User: How does this starting nanobody sit on its target, a bacterial integrase?

Target: MTKAETERHLRGIYFEWIRENRDTSEKELSFHGYICHLPNFSAFRFGAARDYQQTAMWVREWNEQLGISS

Nanobody: QVQLVESGGGLVQTGGSLRLSCAASGRTENIVLMGWFRQAPGKEREFVSSIPIGGDIEFYANSVKGRFTISRDNAKNTVYLQMNSLKAEDTAVYYCAAVELKEPTPRTLKAKVYWGQGTQVTVSS

The predicted pose of the binder on its target:
Amino acid sequence: MTKAETERHLRGIYFEWIRENRDTSEKELSFHGYICHLPNFSAFRFGAARDYQQTAMWVREWNEQLGISS
Amino acid sequence: QVQLVESGGGLVQTGGSLRLSCAASGRTENIVLMGWFRQAPGKEREFVSSIPIGGDIEFYANSVKGRFTISRDNAKNTVYLQMNSLKAEDTAVYYCAAVELKEPTPRTLKAKVYWGQGTQVTVSS
């Protein structure tokens, strides 16, 4: 996958995941743990940034879009 | 259901080394990730390093790459953070964290984060 494809894919996953995890603390960390568990994790691409930092940046952006505090 | 106990903090000179340990106990079978965060006075808690359980890919913050190494002893349910070439900027309380996944539905897993009590690392010049 490309970075752009990874972002779109993970956004879809996050928007579904958050339905069960709105009250979960530390959403950046817990979502990082969730995606590392997925069988297709090795196909994800994060560009020059490490997957945690890029994932954390995306989660912060998506939380703003959803009106969710982390 | 999960307890995390950190150890290994202390006072060390710039350029020195410390090794932190975090032992997990309780119902640990659904932990998928363990890691380290740190918080200096007046600052937000920041990511340091993490290691997925069952994998051998480690993650690091840019500020610690090349100096810190995370590792895991599966038999002891323990993760380690080897900290070398310590700088004053590394002074903080270091917290162990663990991510547990639960299966509330077949498609999504509810997550829970556990924290240790923290261990102080102080780097003096």
């Amino acid at each position: 996958m490309t970075k752009a494809e990874t972002e779109r894919h993970l956004r879809g996953i996050y928007f579904e995941w958050i339905r069960e995890n709105r009250d979960t603390s530390e959403k950046e960390l817990s979502f990082h743990g969730y995606i590392c568990h997925l069988p297709n994790f090795s196909a994800f691409r994060f560009g020059a940034a490490r997957d945690y930092q890029q994932t954390a940046m995306w989660v912060r952006e998506w939380n703003e879009q959803l009106g969710i505090s982390s | 259901q999960v307890q995390l106990v950190e150890s290994g903090g202390g006072l060390v000179q710039t350029g020195g080394s410390l090794r932190l340990s975090c032992a997990a106990s309780g119902r640990t079978e659904n932990i998928v990730l363990m890691g380290w965060f740190r918080q200096a006075p007046g600052k937000e808690r920041e990511f340091v390093s993490s290691i997925p359980i069952g994998g051998d890919i480690e993650f690091y913050a840019n500020s610690v790459k090349g100096r810190f190494t995370i590792s895991r002893d599966n038999a002891k349910n323990t993760v380690y953070l080897q900290m070398n070439s310590l700088k004053a900027e590394d002074t903080a309380v270091y917290y162990c964290a663990a991510v547990e996944l639960k299966e509330p539905t077949p498609r999504t897993l509810k997550a829970k984060v556990y924290w240790g009590q923290g261990t102080q690392v102080t780097v003096s010049s």

Model: It lies across a mostly helical surface. Binder Phe59, in CDR2, rests against target His32, Cys36, Phe41 and Asp51, while framework aromatics cover target Leu29 and Tyr52. The CDR3 backbone hydrogen-bonds to target Trp17, Asn21 and Thr24. All structures and binding outcomes here are computed, not measured.

User: With that as the baseline, what do the binder replacements Pro52→Val and Leu101→Met do?

Model: Pro52 touches target Cys36, and Leu101 touches target Tyr34 and His37. This candidate is predicted to bind more weakly. Val52 gains target His37, Met101 loses it, and binder Val113 leaves target Ser30. Looser CDR3 packing or the loss of proline's rigidity could be responsible.

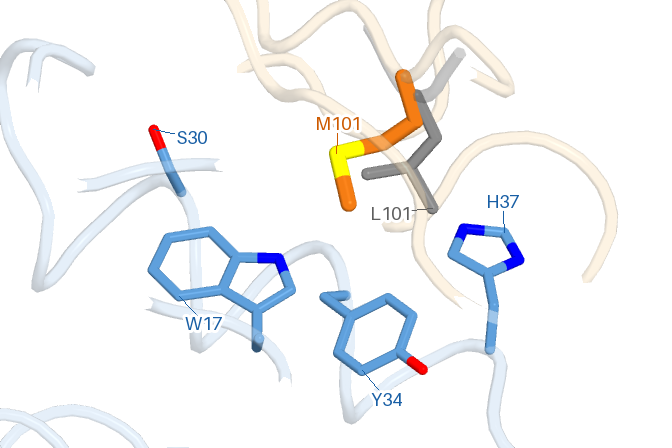
Leu101→Met near target Tyr34 and His37, with the old side chain gray, the new one orange and target residues blue. Dashes in these pictures mark polar contacts in a single prediction; the text goes by what most predictions agree on, which may be fewer bonds.

User: What about Val32→Leu with Phe59→Ile?

Model: Val32 lies against target Gly33 and His37, and Phe59 covers the patch around target Cys36. Predicted binding is far weaker. No reliable pose emerges, so contacts cannot explain why.

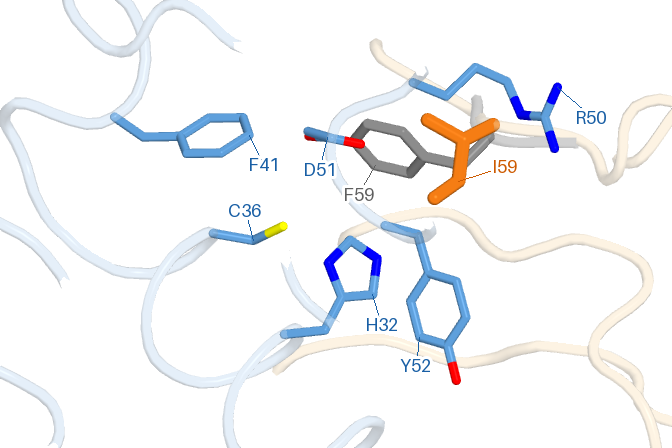
Phe59→Ile overlaid on the baseline pose, near target His32, Cys36 and Phe41.

User: And Val32→Asp, Phe59→Leu and Leu101→Phe?

Model: Val32 and Leu101 both touch target His37, with Phe59 on its neighboring patch. The candidate is expected to bind far more weakly. Its placement is too uncertain to single out a cause.

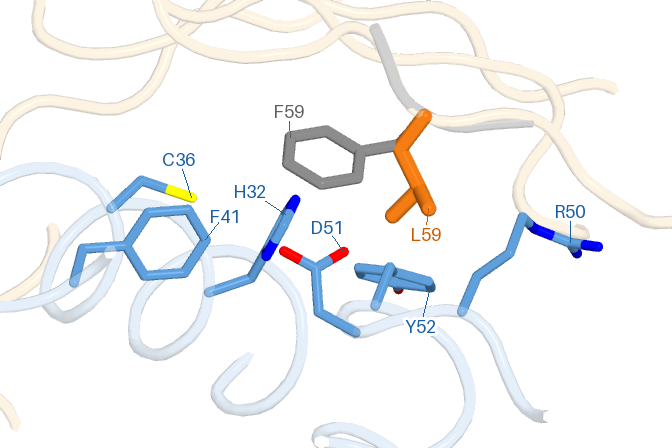
Phe59→Leu overlaid on the baseline pose, near target Cys36, Phe41 and Asp51.

User: How about Gly55→Arg and Thr108→Arg?

Model: Gly55 has no lasting contact, while Thr108 touches target Trp17 and Glu20. This candidate is predicted to bind more tightly and becomes the baseline. Arg55 hydrogen-bonds to the target backbone at Cys36 and Leu38 and meets target Phe41. Arg108 forms salt bridges with target Glu16 and Glu20, despite target Arg19 nearby. Either arginine may help by reaching new polar partners.

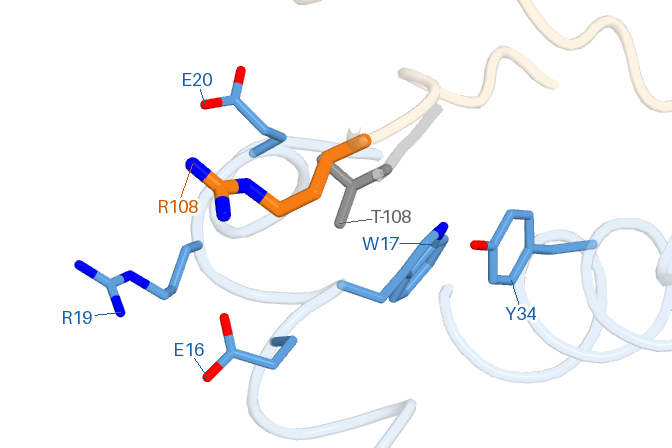
Thr108→Arg beside target Glu16, Arg19 and Glu20.

User: What happens with Leu33→Ile and Leu109→Pro?

Model: Leu33 touches target Gly33; Leu109 contacts target Tyr34 and, through its backbone, target Asn21. Predicted binding is about the same, so the baseline stays. Those contacts survive and Pro109 adds target Trp17, but binder Phe37 leaves target Tyr52. Gains and losses may cancel.

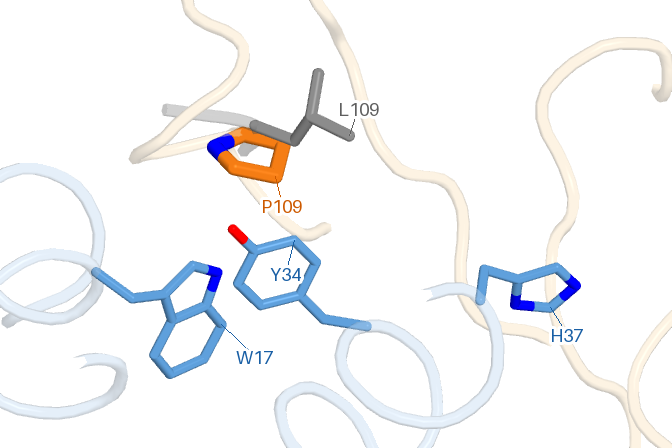
Leu109→Pro beside target Trp17 and Tyr34.

User: And Phe59→Arg with Arg108→Pro?

Model: Phe59 touches target Cys36, Phe41 and Asp51, and Arg108 pairs with target Glu16 and Glu20. The modelled candidate binds more weakly. Arg59 makes a salt bridge to target Asp51 but abandons the nonpolar partners, while Pro108 packs without pairing charges. Either loss could matter.

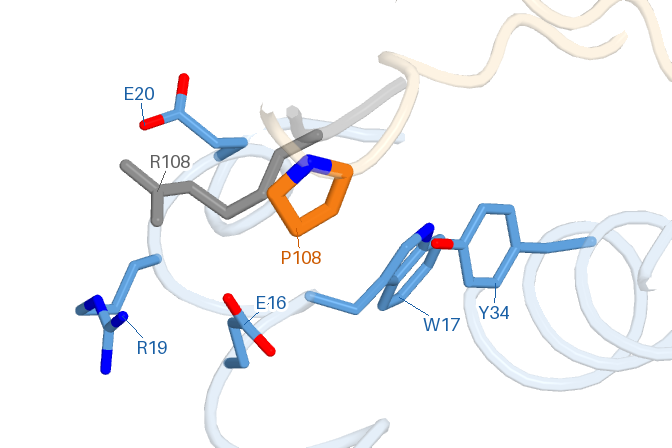
Arg108→Pro near target Glu16, Trp17 and Glu20.

User: What does Leu109→Val do alone?

Model: Leu109 still engages target Asn21 and Tyr34. With valine, the nanobody is predicted to bind more tightly, and the replacement is kept. Val109 retains both contacts. Among other shifts, binder Val32 gains a backbone hydrogen bond with target His37, and Phe59 regains target His32. The smaller side chain may let the interface settle differently, though similar shifts accompany Pro109 without benefit.

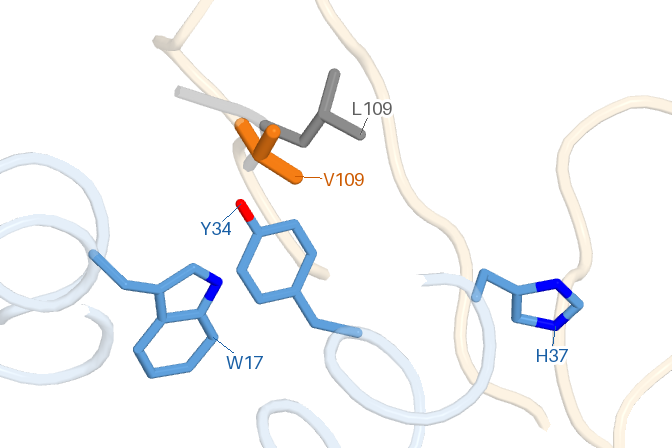
Leu109→Val near target Trp17, Tyr34 and His37.

User: What about Ile31→Val, Glu103→Pro and Pro104→Ile?

Model: None of the old residues consistently touches the target. Computed binding is tighter, and all three replacements join the baseline. Only Ile104 makes contact, against target Glu20. That packing could help, as could a loop reshaped by moving the proline.

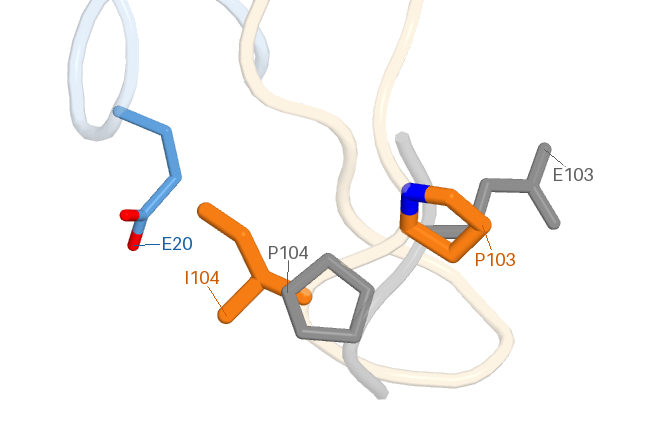
Pro104→Ile and Glu103→Pro with target Glu20.

User: And then Ile104→Leu?

Model: Ile104 rests on target Glu20. Predicted binding is essentially unchanged, so isoleucine stays. Leucine makes the same contact, suggesting that branching matters little here.

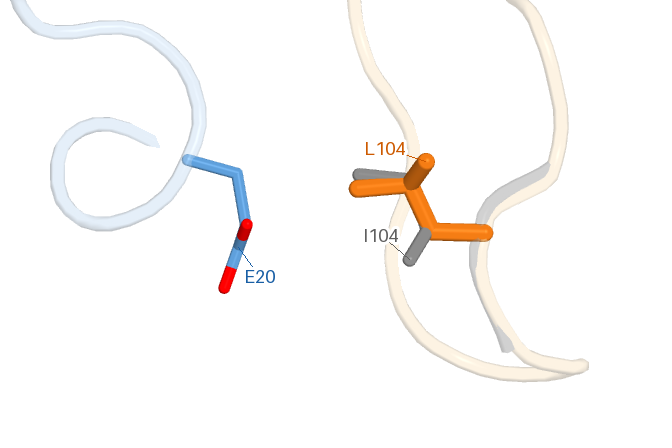
Ile104→Leu beside target Glu20.

User: How do Pro52→Asn, Arg108→Tyr and Val113→Arg fare?

Model: Pro52 touches target Cys36, Arg108 pairs with target Glu16 and Glu20, and Val113 contacts target Glu26 and Leu29. This candidate is predicted to bind far more weakly. With no dependable pose, lost salt bridges and crowding at binder position 113 are only possibilities.

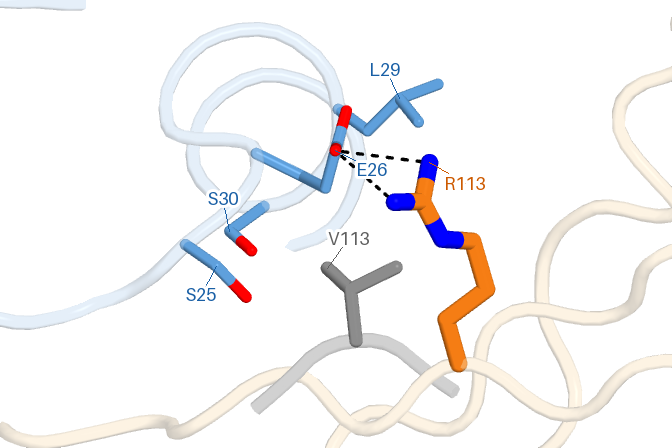
Val113→Arg overlaid on the baseline pose, near target Glu26 and Leu29.

User: What about Leu101→Met with Arg107→Leu?

Model: Leu101 lies against target Tyr34, which Arg107 only grazes. Expected binding stays about level, and neither replacement is kept. Met101 preserves the packing, while Leu107 has no stable contact. Binder Ile104 also leaves target Glu20, hinting that this contact is dispensable, although new contacts with target Arg50 may compensate.

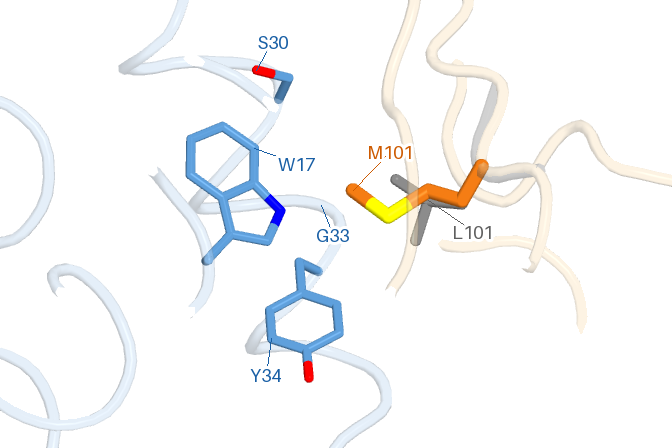
Leu101→Met near target Gly33 and Tyr34.

User: And Leu101→Glu with Lys110→Arg?

Model: Leu101 touches target Tyr34; Lys110 pairs with target Asp23 and hydrogen-bonds to the backbone of target Glu20. The candidate is predicted to bind more tightly, making it the baseline. Glu101 keeps the packing. Arg110 holds both the backbone and the charged side chain of target Glu20, and binder Leu33 and Ser50 regain target His32. These contacts may explain the gain, but neither replacement is isolated.

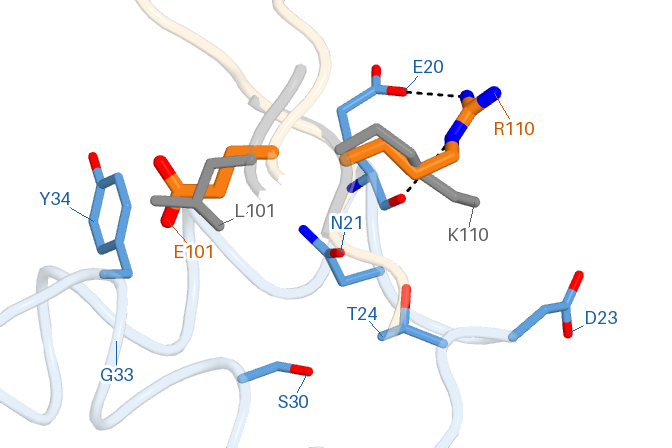
Lys110→Arg and Leu101→Glu with target Glu20, Asp23 and Tyr34.

User: What does Phe59→Tyr do alone?

Model: Phe59 touches target His32, Cys36, Phe41 and Asp51. Adding the hydroxyl makes predicted binding far weaker. Tyr59 hydrogen-bonds to target Asp51 and meets target Tyr52, but leaves target Cys36 and Phe41. The polar bond apparently cannot repay the lost nonpolar packing.

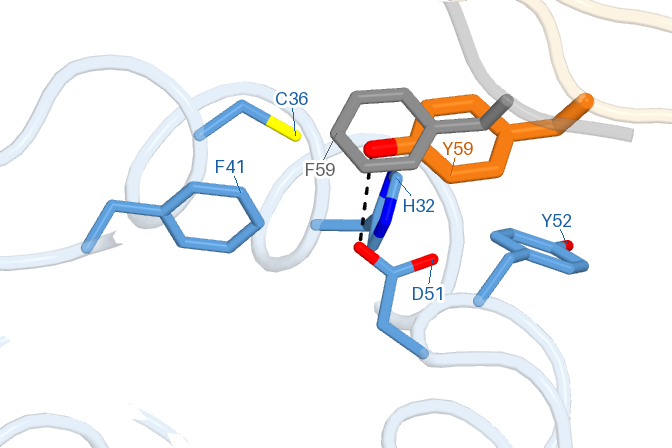
Phe59→Tyr among target Cys36, Phe41, Asp51 and Tyr52.

User: How about Val32→Gln, Phe59→Asn and Arg108→His?

Model: Val32 engages target His37, Phe59 covers its usual patch, and Arg108 pairs with target Glu20. The candidate is modelled as binding far more weakly. The new residues hydrogen-bond to target His37, Asp51 and Glu16, respectively. However, the ring's packing on target Cys36 and Phe41 and the Arg108 salt bridge disappear, probably outweighing those bonds.

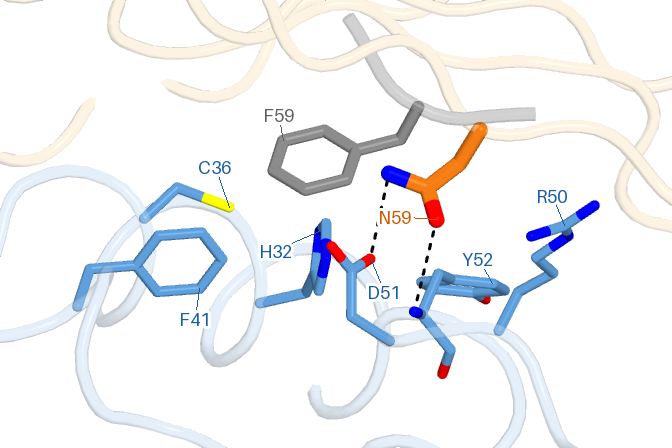
Phe59→Asn near target Phe41, Asp51 and Tyr52.

User: And Phe59→Lys with Arg110→Val?

Model: Phe59 spans target His32, Cys36, Phe41 and Asp51, while Arg110 holds target Glu20. Far weaker binding is predicted. Lys59 keeps only target Asp51, forming a salt bridge, and Val110 merely brushes target Glu20 and Asn21. Both sites plausibly contribute to the loss.

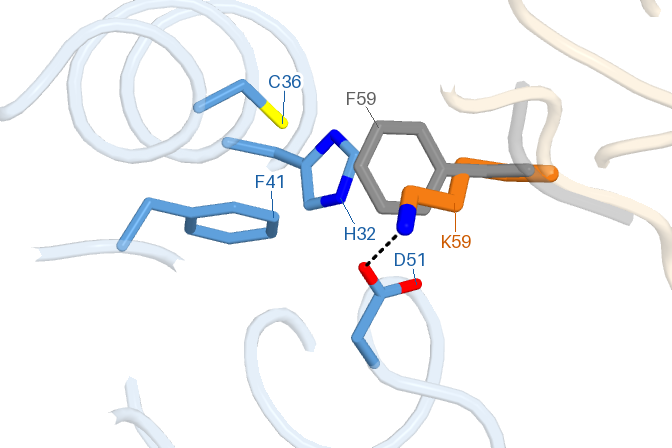
Phe59→Lys near target His32, Cys36, Phe41 and Asp51.

User: What about Leu33→Phe with Val109→Pro?

Model: Leu33 touches target His32 and Gly33, and Val109 engages target Asn21 and Tyr34. This candidate is expected to bind far more weakly. Pro109 keeps those partners and Phe33 adds target Leu29 and Cys36, but binder Ser50 loses its hydrogen bond and Arg110 its salt bridge. Since an earlier candidate tolerates Pro109, crowding by Phe33 is a plausible but unproven cause.

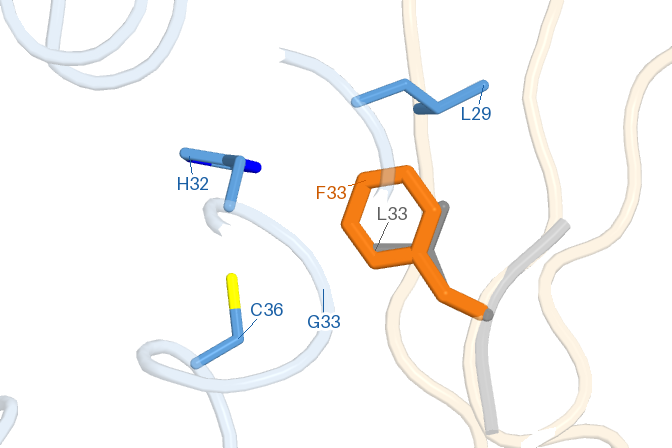
Leu33→Phe among target Leu29, His32, Gly33 and Cys36.

User: Which design comes out best, and what does this target want?

Model: The best carries Ile31→Val, Gly55→Arg, Leu101→Glu, Glu103→Pro, Pro104→Ile, Thr108→Arg, Leu109→Val and Lys110→Arg. It is predicted to bind far more tightly than the start, with a confidently modelled interface.

Its sequence: QVQLVESGGGLVQTGGSLRLSCAASGRTENVVLMGWFRQAPGKEREFVSSIPIGRDIEFYANSVKGRFTISRDNAKNTVYLQMNSLKAEDTAVYYCAAVEEKPITPRRVRAKVYWGQGTQVTVSS

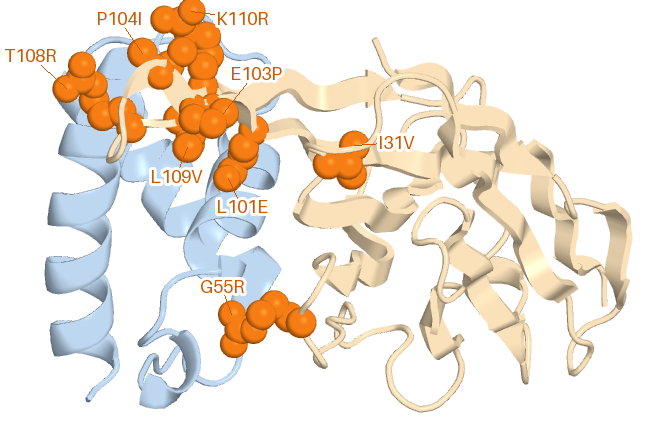
The final complex, with the target pale blue, the binder pale orange and side chains that differ from the start as orange spheres.

The predictions favor phenylalanine at binder position 59, covering target His32, Cys36 and Phe41. Every candidate replacing it fares worse, though only tyrosine is tested alone. Binder Phe37, Phe47, Val99, Val113 and Trp115 supply further nonpolar packing around target Leu29 and Tyr52.

They also favor a compact valine at binder position 109 and, as parts of combined replacements, arginines at 108 and 110 facing target Glu20 and at 55 reaching the target backbone. Binder position 104 accepts isoleucine or leucine, and several side chains at 101 maintain contact with target Tyr34.

The predictions argue against trading Phe59's packing for a hydrogen bond or salt bridge to target Asp51. Less certainly, because the evidence comes from combinations, they discourage bulky residues at binder positions 33 and 113 and replacing Val32 or Pro52.